Biochemist: What is the starting design, and how does it sit?

Structural biologist: It is an antibody Fv against the thiamine biosynthesis protein ThiS from Saprospira grandis. All structures and outcomes here are computed, and no experiment confirms them.

Target: MLQDSHTYAIKEPPKLLSSMPNAIQIFLNGQAMSCPQNYSLFQLLQQLKKENEGGLALALNQEVIPKALWANTFLKNQDQVLLITATQGG

Starting design: VH: EVQLVESGGGLVQPGGSLRLSCAASGFTDNNPFMHWVRQSPGKGLEWVARISANNEYIRYADSVKGRFTISADTSKNTAYLQMNSLRAEDTAIYYCSRDNQQFALVLAYWGQGTLVTVSS VL: DIQMTQSPILLSASVGDRVTITCRASQDVEFFLAWYQQRTNGSPRLLIYSSSNLASGVPSRFSGSRSGTDFTLTISSLQPEDIADYYCQQGLMFPYTFGAGTKVEIK

The two are predicted to dock like this:
């Protein structure tokens, strides 16, 4: 569990019944992008085709989110997401 | 050219207050996280606090909770640290620092520091 | 809080030497480990992020590595301008915590 400032609600992934006008804006590694309301971090990884890639970490607003919480951590408008890859030591 | 400049340090009696400022310039992104880190001979480098640009995401070290308040004013590109109920162990050089949104969770930019001395 | 134990406290070496500074975390910090350089009268400067990535503008003689909770900063060929204090810092969880530092000097 990351820091004690926020508790993210656990929620089943929403059905994508909303139109694109209800999309939120997030920032992925500093780059603005649109995604549906109530998207999870796991759904974001699926969209990026990285859900099965090892050596990844995610931070939400500068707090690392453990893998066990990715499916139940939901994005809000203006969230800053950092997708971080592990590198081999020199 | 990016720059962070701290100000507001000085000599203060125990129990007193100071307000530090960190003026940022030359940065082009809109959503920085700003940090305060202090350095003293007895405790070395100690992370103190951080804040998001919209003041929504705030964290403090336990040693300063209830006494220090971090804030940010994006219209002035400035972060502040209000320090109340100061103690001798708060004596340190106070640095402000800023993330680089591409490199994740690091203190990528540092100012020159401002000295705070708490002494009778 | 995650304690970062850094060694040695003082390192004396000759120009051209390979030098190694170590940092141990009291619990797993994954790859969230940064190294900083601080010259006399200067501010900390980021050298290495995410355990092994070289920050922009840092000479390639600097490198970082990780083995579990043990982290290493290496200077492959020590130069006179590398006289400084060096600090590790974990960034996995708040509060961020630093090692006590390693002073590097030329002998």
């Amino acid at each position: 569990m990351l820091q004690d400032s926020h508790t993210y609600a656990i929620k089943e992934p929403p059905k994508l019944l909303s139109s694109m006008p209800n999309a939120i804006q997030i920032f992925l590694n500093g780059q603005a992008m649109s995604c549906p309301q109530n998207y999870s971090l796991f759904q974001l990884l699926q969209q990026l085709k990285k859900e099965n890639e090892g050596g990844l970490a995610l931070a939400l607003n500068q707090e690392v989110i453990p893998k066990a919480l990715w499916a139940n951590t939901f994005l809000k408008n203006q969230d800053q997401v950092l997708l971080i890859t592990a590198t081999q030591g020199g | 050219e990016v720059q962070l400049v701290e100000s507001g340090g000085g000599l203060v009696q125990p129990g007193g207050s100071l307000r530090l400022s960190c003026a940022a310039s030359g940065f082009t992104d809109n959503n920085p996280f700003m940090h305060w880190v202090r350095q003293s001979p007895g405790k070395g480098l100690e992370w103190v606090a951080r804040i998001s640009a919209n003041n929504e995401y705030i964290r403090y070290a336990d040693s300063v909770k209830g006494r220090f308040t971090i804030s940010a004013d994006t219209s002035k590109n400035t972060a502040y640290l209000q320090m109340n109920s100061l103690r001798a162990e708060d004596t340190a050089i106070y640095y402000c620092s800023r993330d680089n949104q591409q490199f994740a969770l690091v203190l990528a930019y540092w100012g020159q520091g401002t000295l705070v001395t708490v002494s009778s | 809080d995650i304690q970062m134990t850094q060694s040695p406290i003082l390192l004396s070496a000759s120009v051209g030497d390979r030098v190694t500074i170590t940092c141990r975390a009291s619990q797993d910090v994954e790859f969230f480990l940064a190294w900083y350089q601080q010259r006399t009268n200067g501010s900390p400067r980021l050298l290495i992020y995410s355990s092994s990535n070289l920050a922009s503008g840092v000479p390639s003689r600097f490198s970082g590595s990780r083995s579990g909770t043990d982290f290493t900063l290496t200077i492959s060929s020590l130069q006179p301008e590398d006289i400084a204090d060096y600090y590790c810092q974990q960034g996995l969880m708040f509060p961020y915590t630093f090692g006590a530092g390693t002073k590097v000097e030329i002998k």

Numbering runs sequentially along each chain; H: and L: mark heavy and light residues, and the target's have no prefix. The heavy loops hydrogen-bond to N61, Q62 and Q80, while H:R50 and H:R59 form salt bridges with E63. Light-chain residues cover a hydrophobic patch around A57, V64 and I84.

Biochemist: What does the first trial, H:Y57K in CDR-H2, do?

Structural biologist: It is predicted to be harmful. The tyrosine lies against N61 and hydrogen-bonds to it, and flexible lysine may imitate that poorly. The new arrangement is too uncertain to read contacts from.

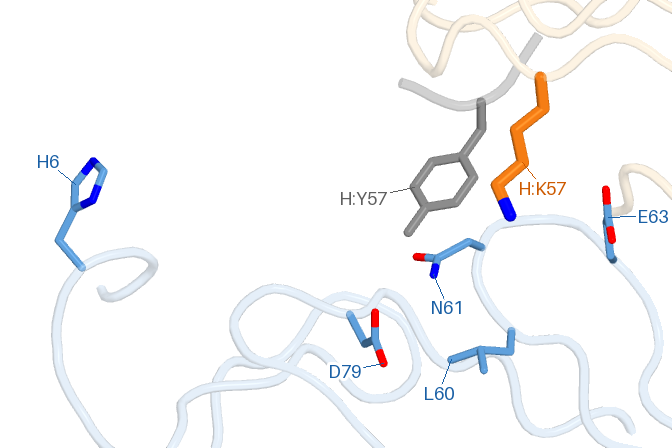
H:Y57K near N61, E63 and D79, with the old side chain gray, the new one orange and target residues blue. Each close-up shows one of several predicted models, with close polar atoms joined by dashes; some don't hold up in repeat predictions, and the text doesn't count them.

Biochemist: And H:F33M, in CDR-H1?

Structural biologist: It is predicted to be harmless, though it is not kept. Phenylalanine contacts N61 and Q62, methionine only Q62. The pose shifts, trading contacts at Q80 and A59 for others at P66 and K67, which may even things out.

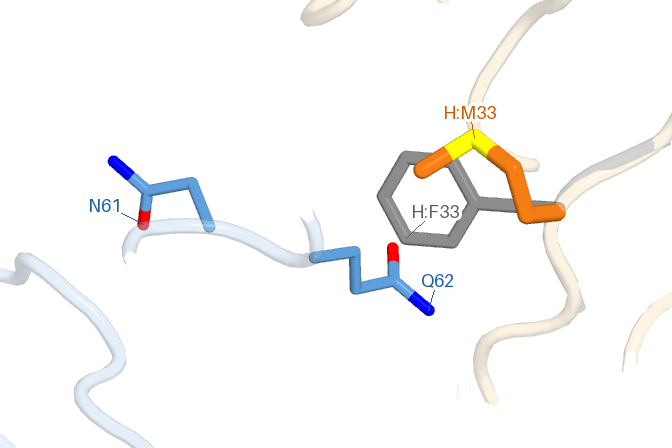
H:F33M beside N61 and Q62, with the old binder laid onto the new pose.

Biochemist: What about L:G91S, in CDR-L3?

Structural biologist: That scores above the start and becomes the working design. Glycine has no stable target contact, and serine only grazes V64. The pose shifts, so the benefit may be indirect, perhaps because serine restricts the loop's backbone.

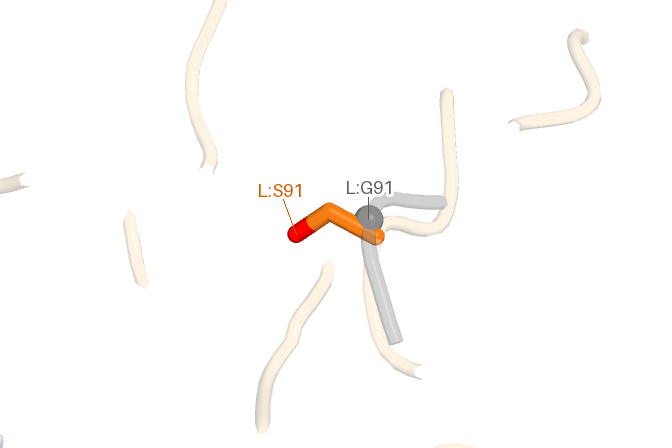
L:G91S, with no target residue close enough to draw.

Biochemist: Suppose H:Q101V in CDR-H3 comes with L:S51A in CDR-L2.

Structural biologist: The pair is predicted to be damaging. Valine settles against L82, where glutamine only brushes N29, G30, Q80 and L82. Neither residue at L:51 holds a target contact, so the contacts don't explain the loss.

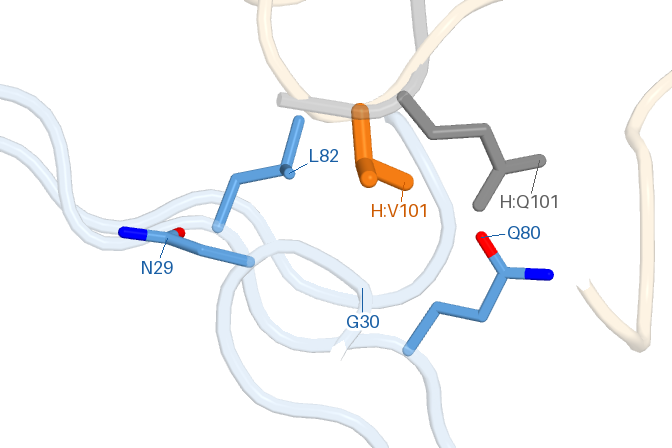
H:Q101V among N29, G30, Q80 and L82.

Biochemist: How do H:D99T and H:V106S, both in CDR-H3, fare?

Structural biologist: They score far above the working design, and both are carried forward. Aspartate hydrogen-bonds to Q62, which threonine only just reaches, and H:106 has no lasting target contact either way. However, H:Q101 now rests on L82 and H:A104 on I84, though H:N31 loses its bond to Q80. Removing a charge or reshaping the loop may improve the hydrophobic fit, but neither substitution can be credited alone.

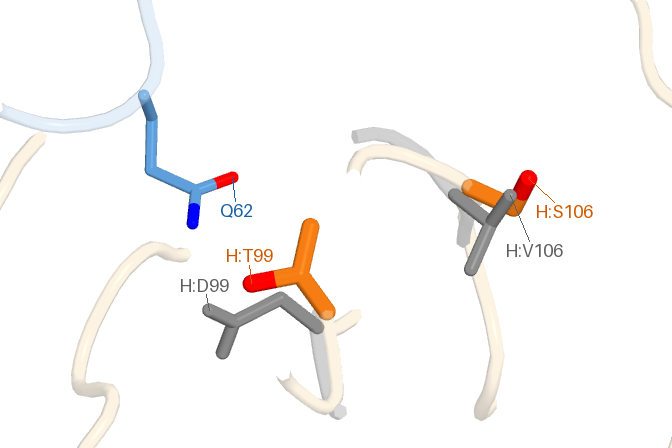
H:D99T and H:V106S, shown with Q62.

Biochemist: What happens with H:L105I in CDR-H3 and L:F31W in CDR-L1?

Structural biologist: Together they are predicted to be very harmful. Leucine spans A59, Q62 and L82, while isoleucine, branching nearer the backbone, keeps only Q62. Tryptophan adds G55, L56 and T85 but leaves I84, and the H:E56 salt bridge to K76 disappears. Poorer coverage of the hydrophobic strands could be the cost, from either substitution.

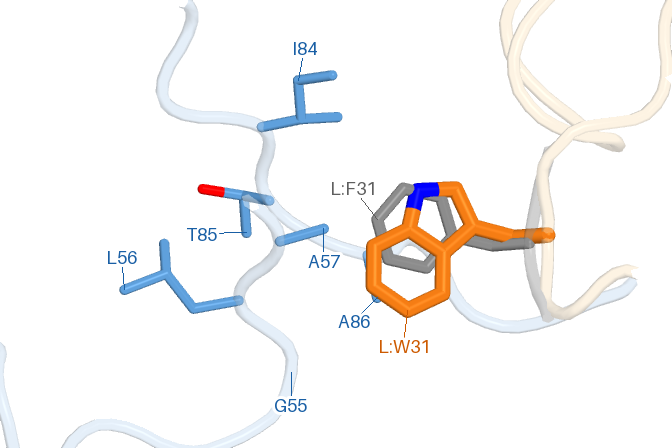
L:F31W against G55, L56, A57, I84, T85 and A86.

Biochemist: And L:F32I, also in CDR-L1?

Structural biologist: It is predicted to be advantageous and joins the working design. Phenylalanine touches A57, V64 and I84, isoleucine only I84. Yet H:L105 now reaches I84, L:F31 reaches G55, and H:N31 bonds to Q80 again. The smaller side chain seems to let its neighbours seat better.

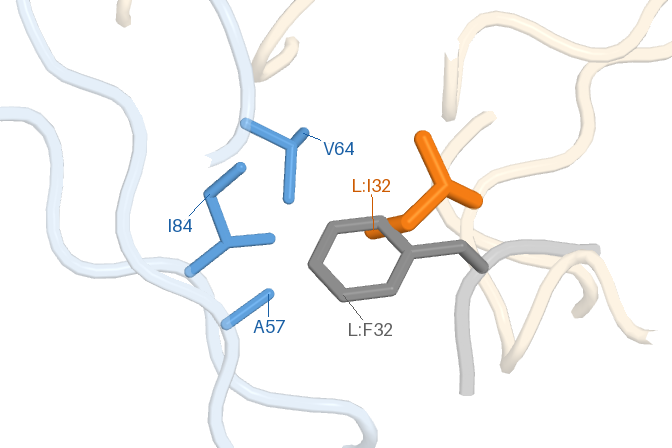
L:F32I with A57, V64 and I84.

Biochemist: What if H:Q101V is paired with H:Q102E?

Structural biologist: They score about level, so the working design stands. By now H:Q101 hydrogen-bonds to Q80 and the G30 backbone. Valine cannot, but it nestles against N29, G30 and L82, which may compensate. H:Q102 merely skims Q88, so little is lost when glutamate lets go.

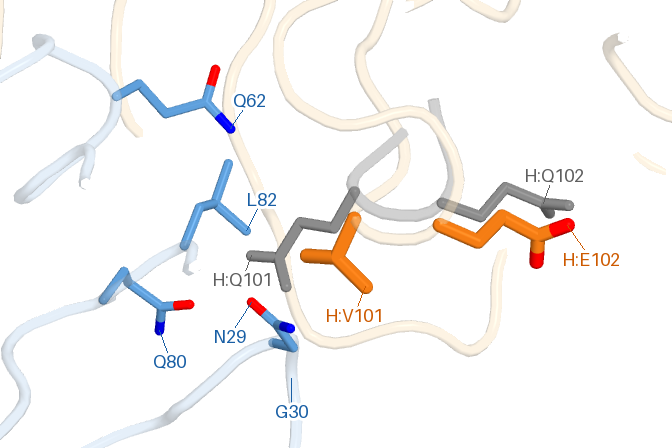
H:Q101V and H:Q102E, with N29, G30, Q62, Q80 and L82.

Biochemist: And H:Q101V with L:L92D, in CDR-L3?

Structural biologist: This combination scores below the working design. Valine makes the same trade, while aspartate nearly loses leucine's contact with V64. H:T99, which in the working design now hydrogen-bonds to Q62, also lets go. Since valine is tolerated in the previous pairing, I suspect the charge facing hydrophobic V64.

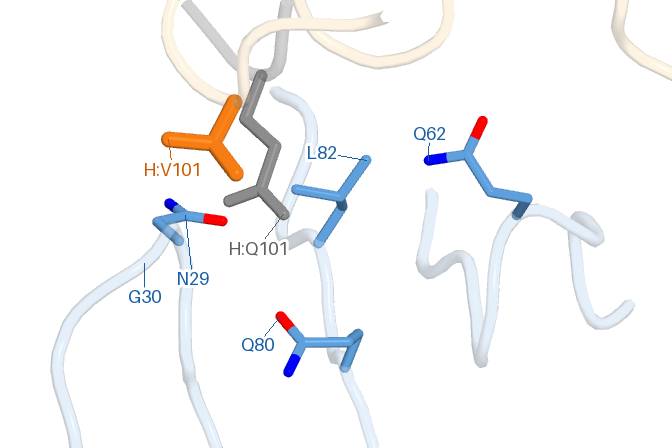
H:Q101V near N29, G30, Q62, Q80 and L82.

Biochemist: What comes of H:Y57D with L:L92M?

Structural biologist: They are predicted to be severely damaging. The tyrosine now hydrogen-bonds to both N61 and K76, whereas short aspartate scarcely reaches N61, and the H:E56 salt bridge goes too. Methionine still covers V64, making the lost tyrosine the likelier cause.

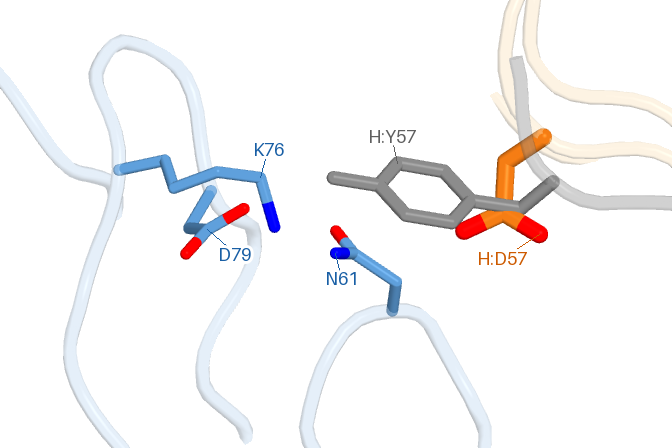
H:Y57D with N61, K76 and D79.

Biochemist: How about H:Y57E with L:F31Y?

Structural biologist: That trial scores far below the working design. Glutamate forms a salt bridge with K76, but H:E56 loses its own, and the new charge sits near negative E63. Tyrosine at L:31 hydrogen-bonds to the backbone of G55, A57 and I84 while giving up packing on L56 and A57. Repulsion or weaker hydrophobic contact could each outweigh the new bonds.

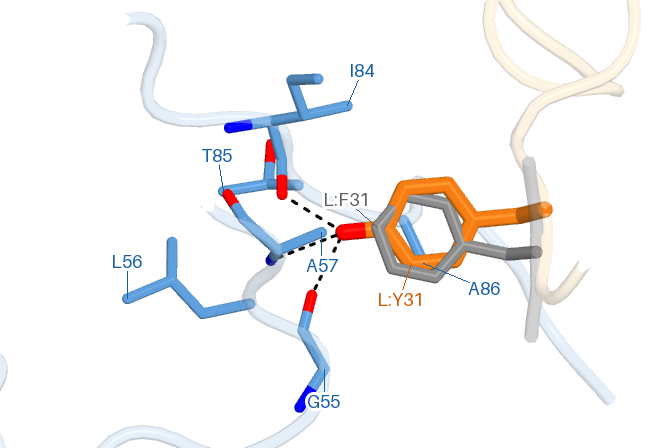
L:F31Y against G55, L56, A57, I84, T85 and A86.

Biochemist: What does L:L92I do?

Structural biologist: It is predicted to be tolerated, without gain, so leucine stays. Both side chains lie against V64, which seems to accept either hydrophobic shape.

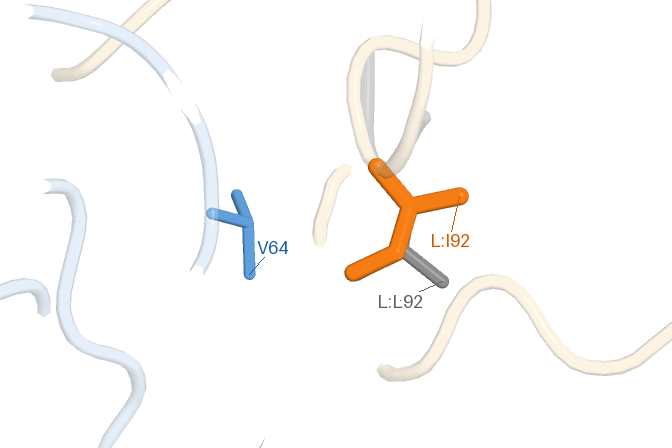
L:L92I beside V64.

Biochemist: And H:Q101Y?

Structural biologist: The predicted effect is neutral, and glutamine stays. The ring leans on N29 and G30, giving up the hydrogen bonds and L82. As with valine, packing may stand in for polar contacts.

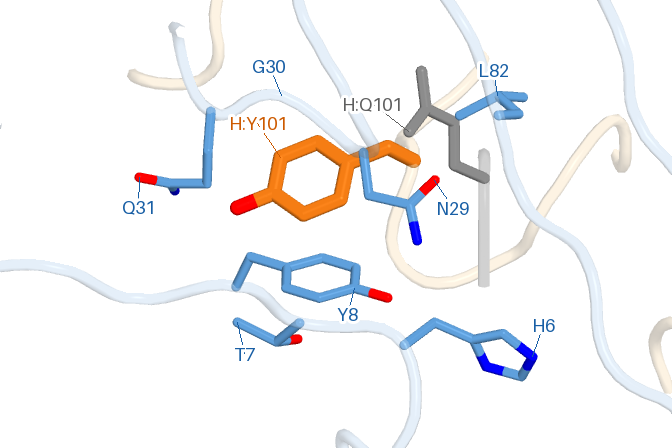
H:Q101Y among target residues including N29, G30, Q31 and L82.

Biochemist: What about L:Y49E, in the framework?

Structural biologist: It is predicted to be harmful. Tyrosine rests on Q88, and glutamate finds no lasting partner. H:Q101 also loses its bond to G30 and H:A104 leaves I84, suggesting the ring helps support CDR-H3.

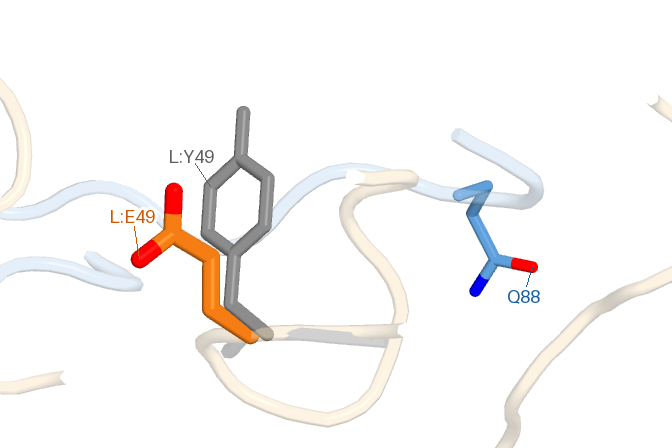
L:Y49E near Q88.

Biochemist: And H:F33V with L:L92G?

Structural biologist: The pair scores below the working design. Valine keeps Q62 but loses N61, glycine all but abandons V64, and polar contacts with N61, K76 and Q80 vanish elsewhere. Methionine at H:33 also loses N61, without harm, so uncovering V64 may matter more, though this trial cannot separate the two.

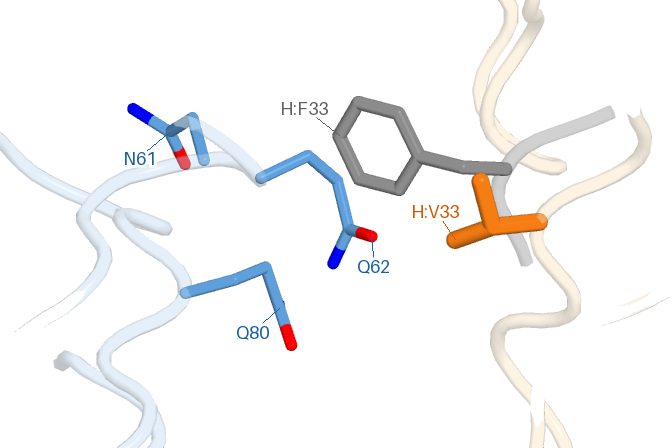
H:F33V with N61, Q62 and Q80.

Biochemist: Which design comes out best overall?

Structural biologist: The one carrying L:G91S, H:D99T, H:V106S and L:F32I. It scores far above the start, and its interface is predicted with confidence.

Final design: VH: EVQLVESGGGLVQPGGSLRLSCAASGFTDNNPFMHWVRQSPGKGLEWVARISANNEYIRYADSVKGRFTISADTSKNTAYLQMNSLRAEDTAIYYCSRTNQQFALSLAYWGQGTLVTVSS VL: DIQMTQSPILLSASVGDRVTITCRASQDVEFILAWYQQRTNGSPRLLIYSSSNLASGVPSRFSGSRSGTDFTLTISSLQPEDIADYYCQQSLMFPYTFGAGTKVEIK

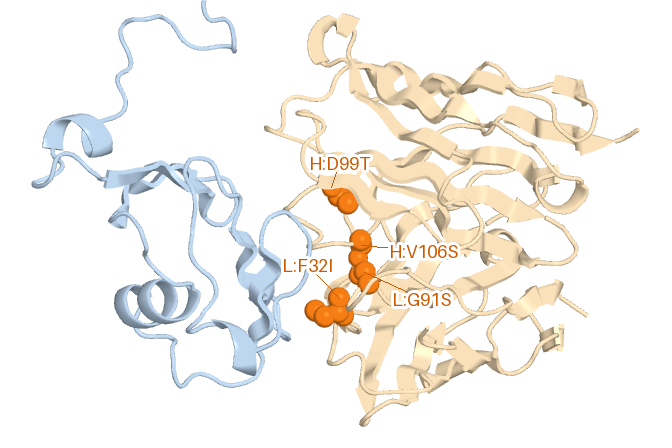
The final complex, with the target pale blue, the binder pale orange and side chains that differ from the start as orange spheres.

Biochemist: So what does this target want from a binder?

Structural biologist: The predictions favor well-fitted hydrophobic side chains over its strands: phenylalanine at L:31 across A57 and I84, leucine at H:105 over A59, L82 and I84, isoleucine rather than phenylalanine at L:32, and leucine or isoleucine at L:92 against V64. Within the loops, they favor serine at L:91, and threonine at H:99 together with serine at H:106.

Around that patch, the best design keeps H:Y57 on N61 and K76, L:Y49 on Q88, H:R50 and H:R59 paired with E63, and H:E56 paired with K76. H:101 appears permissive, and H:33 accepts methionine.

The predictions argue against lysine at H:57 and glutamate at L:49. On the weaker evidence of paired substitutions, they also disfavor acids at H:57, aspartate or glycine at L:92, isoleucine at H:105, and larger rings at L:31.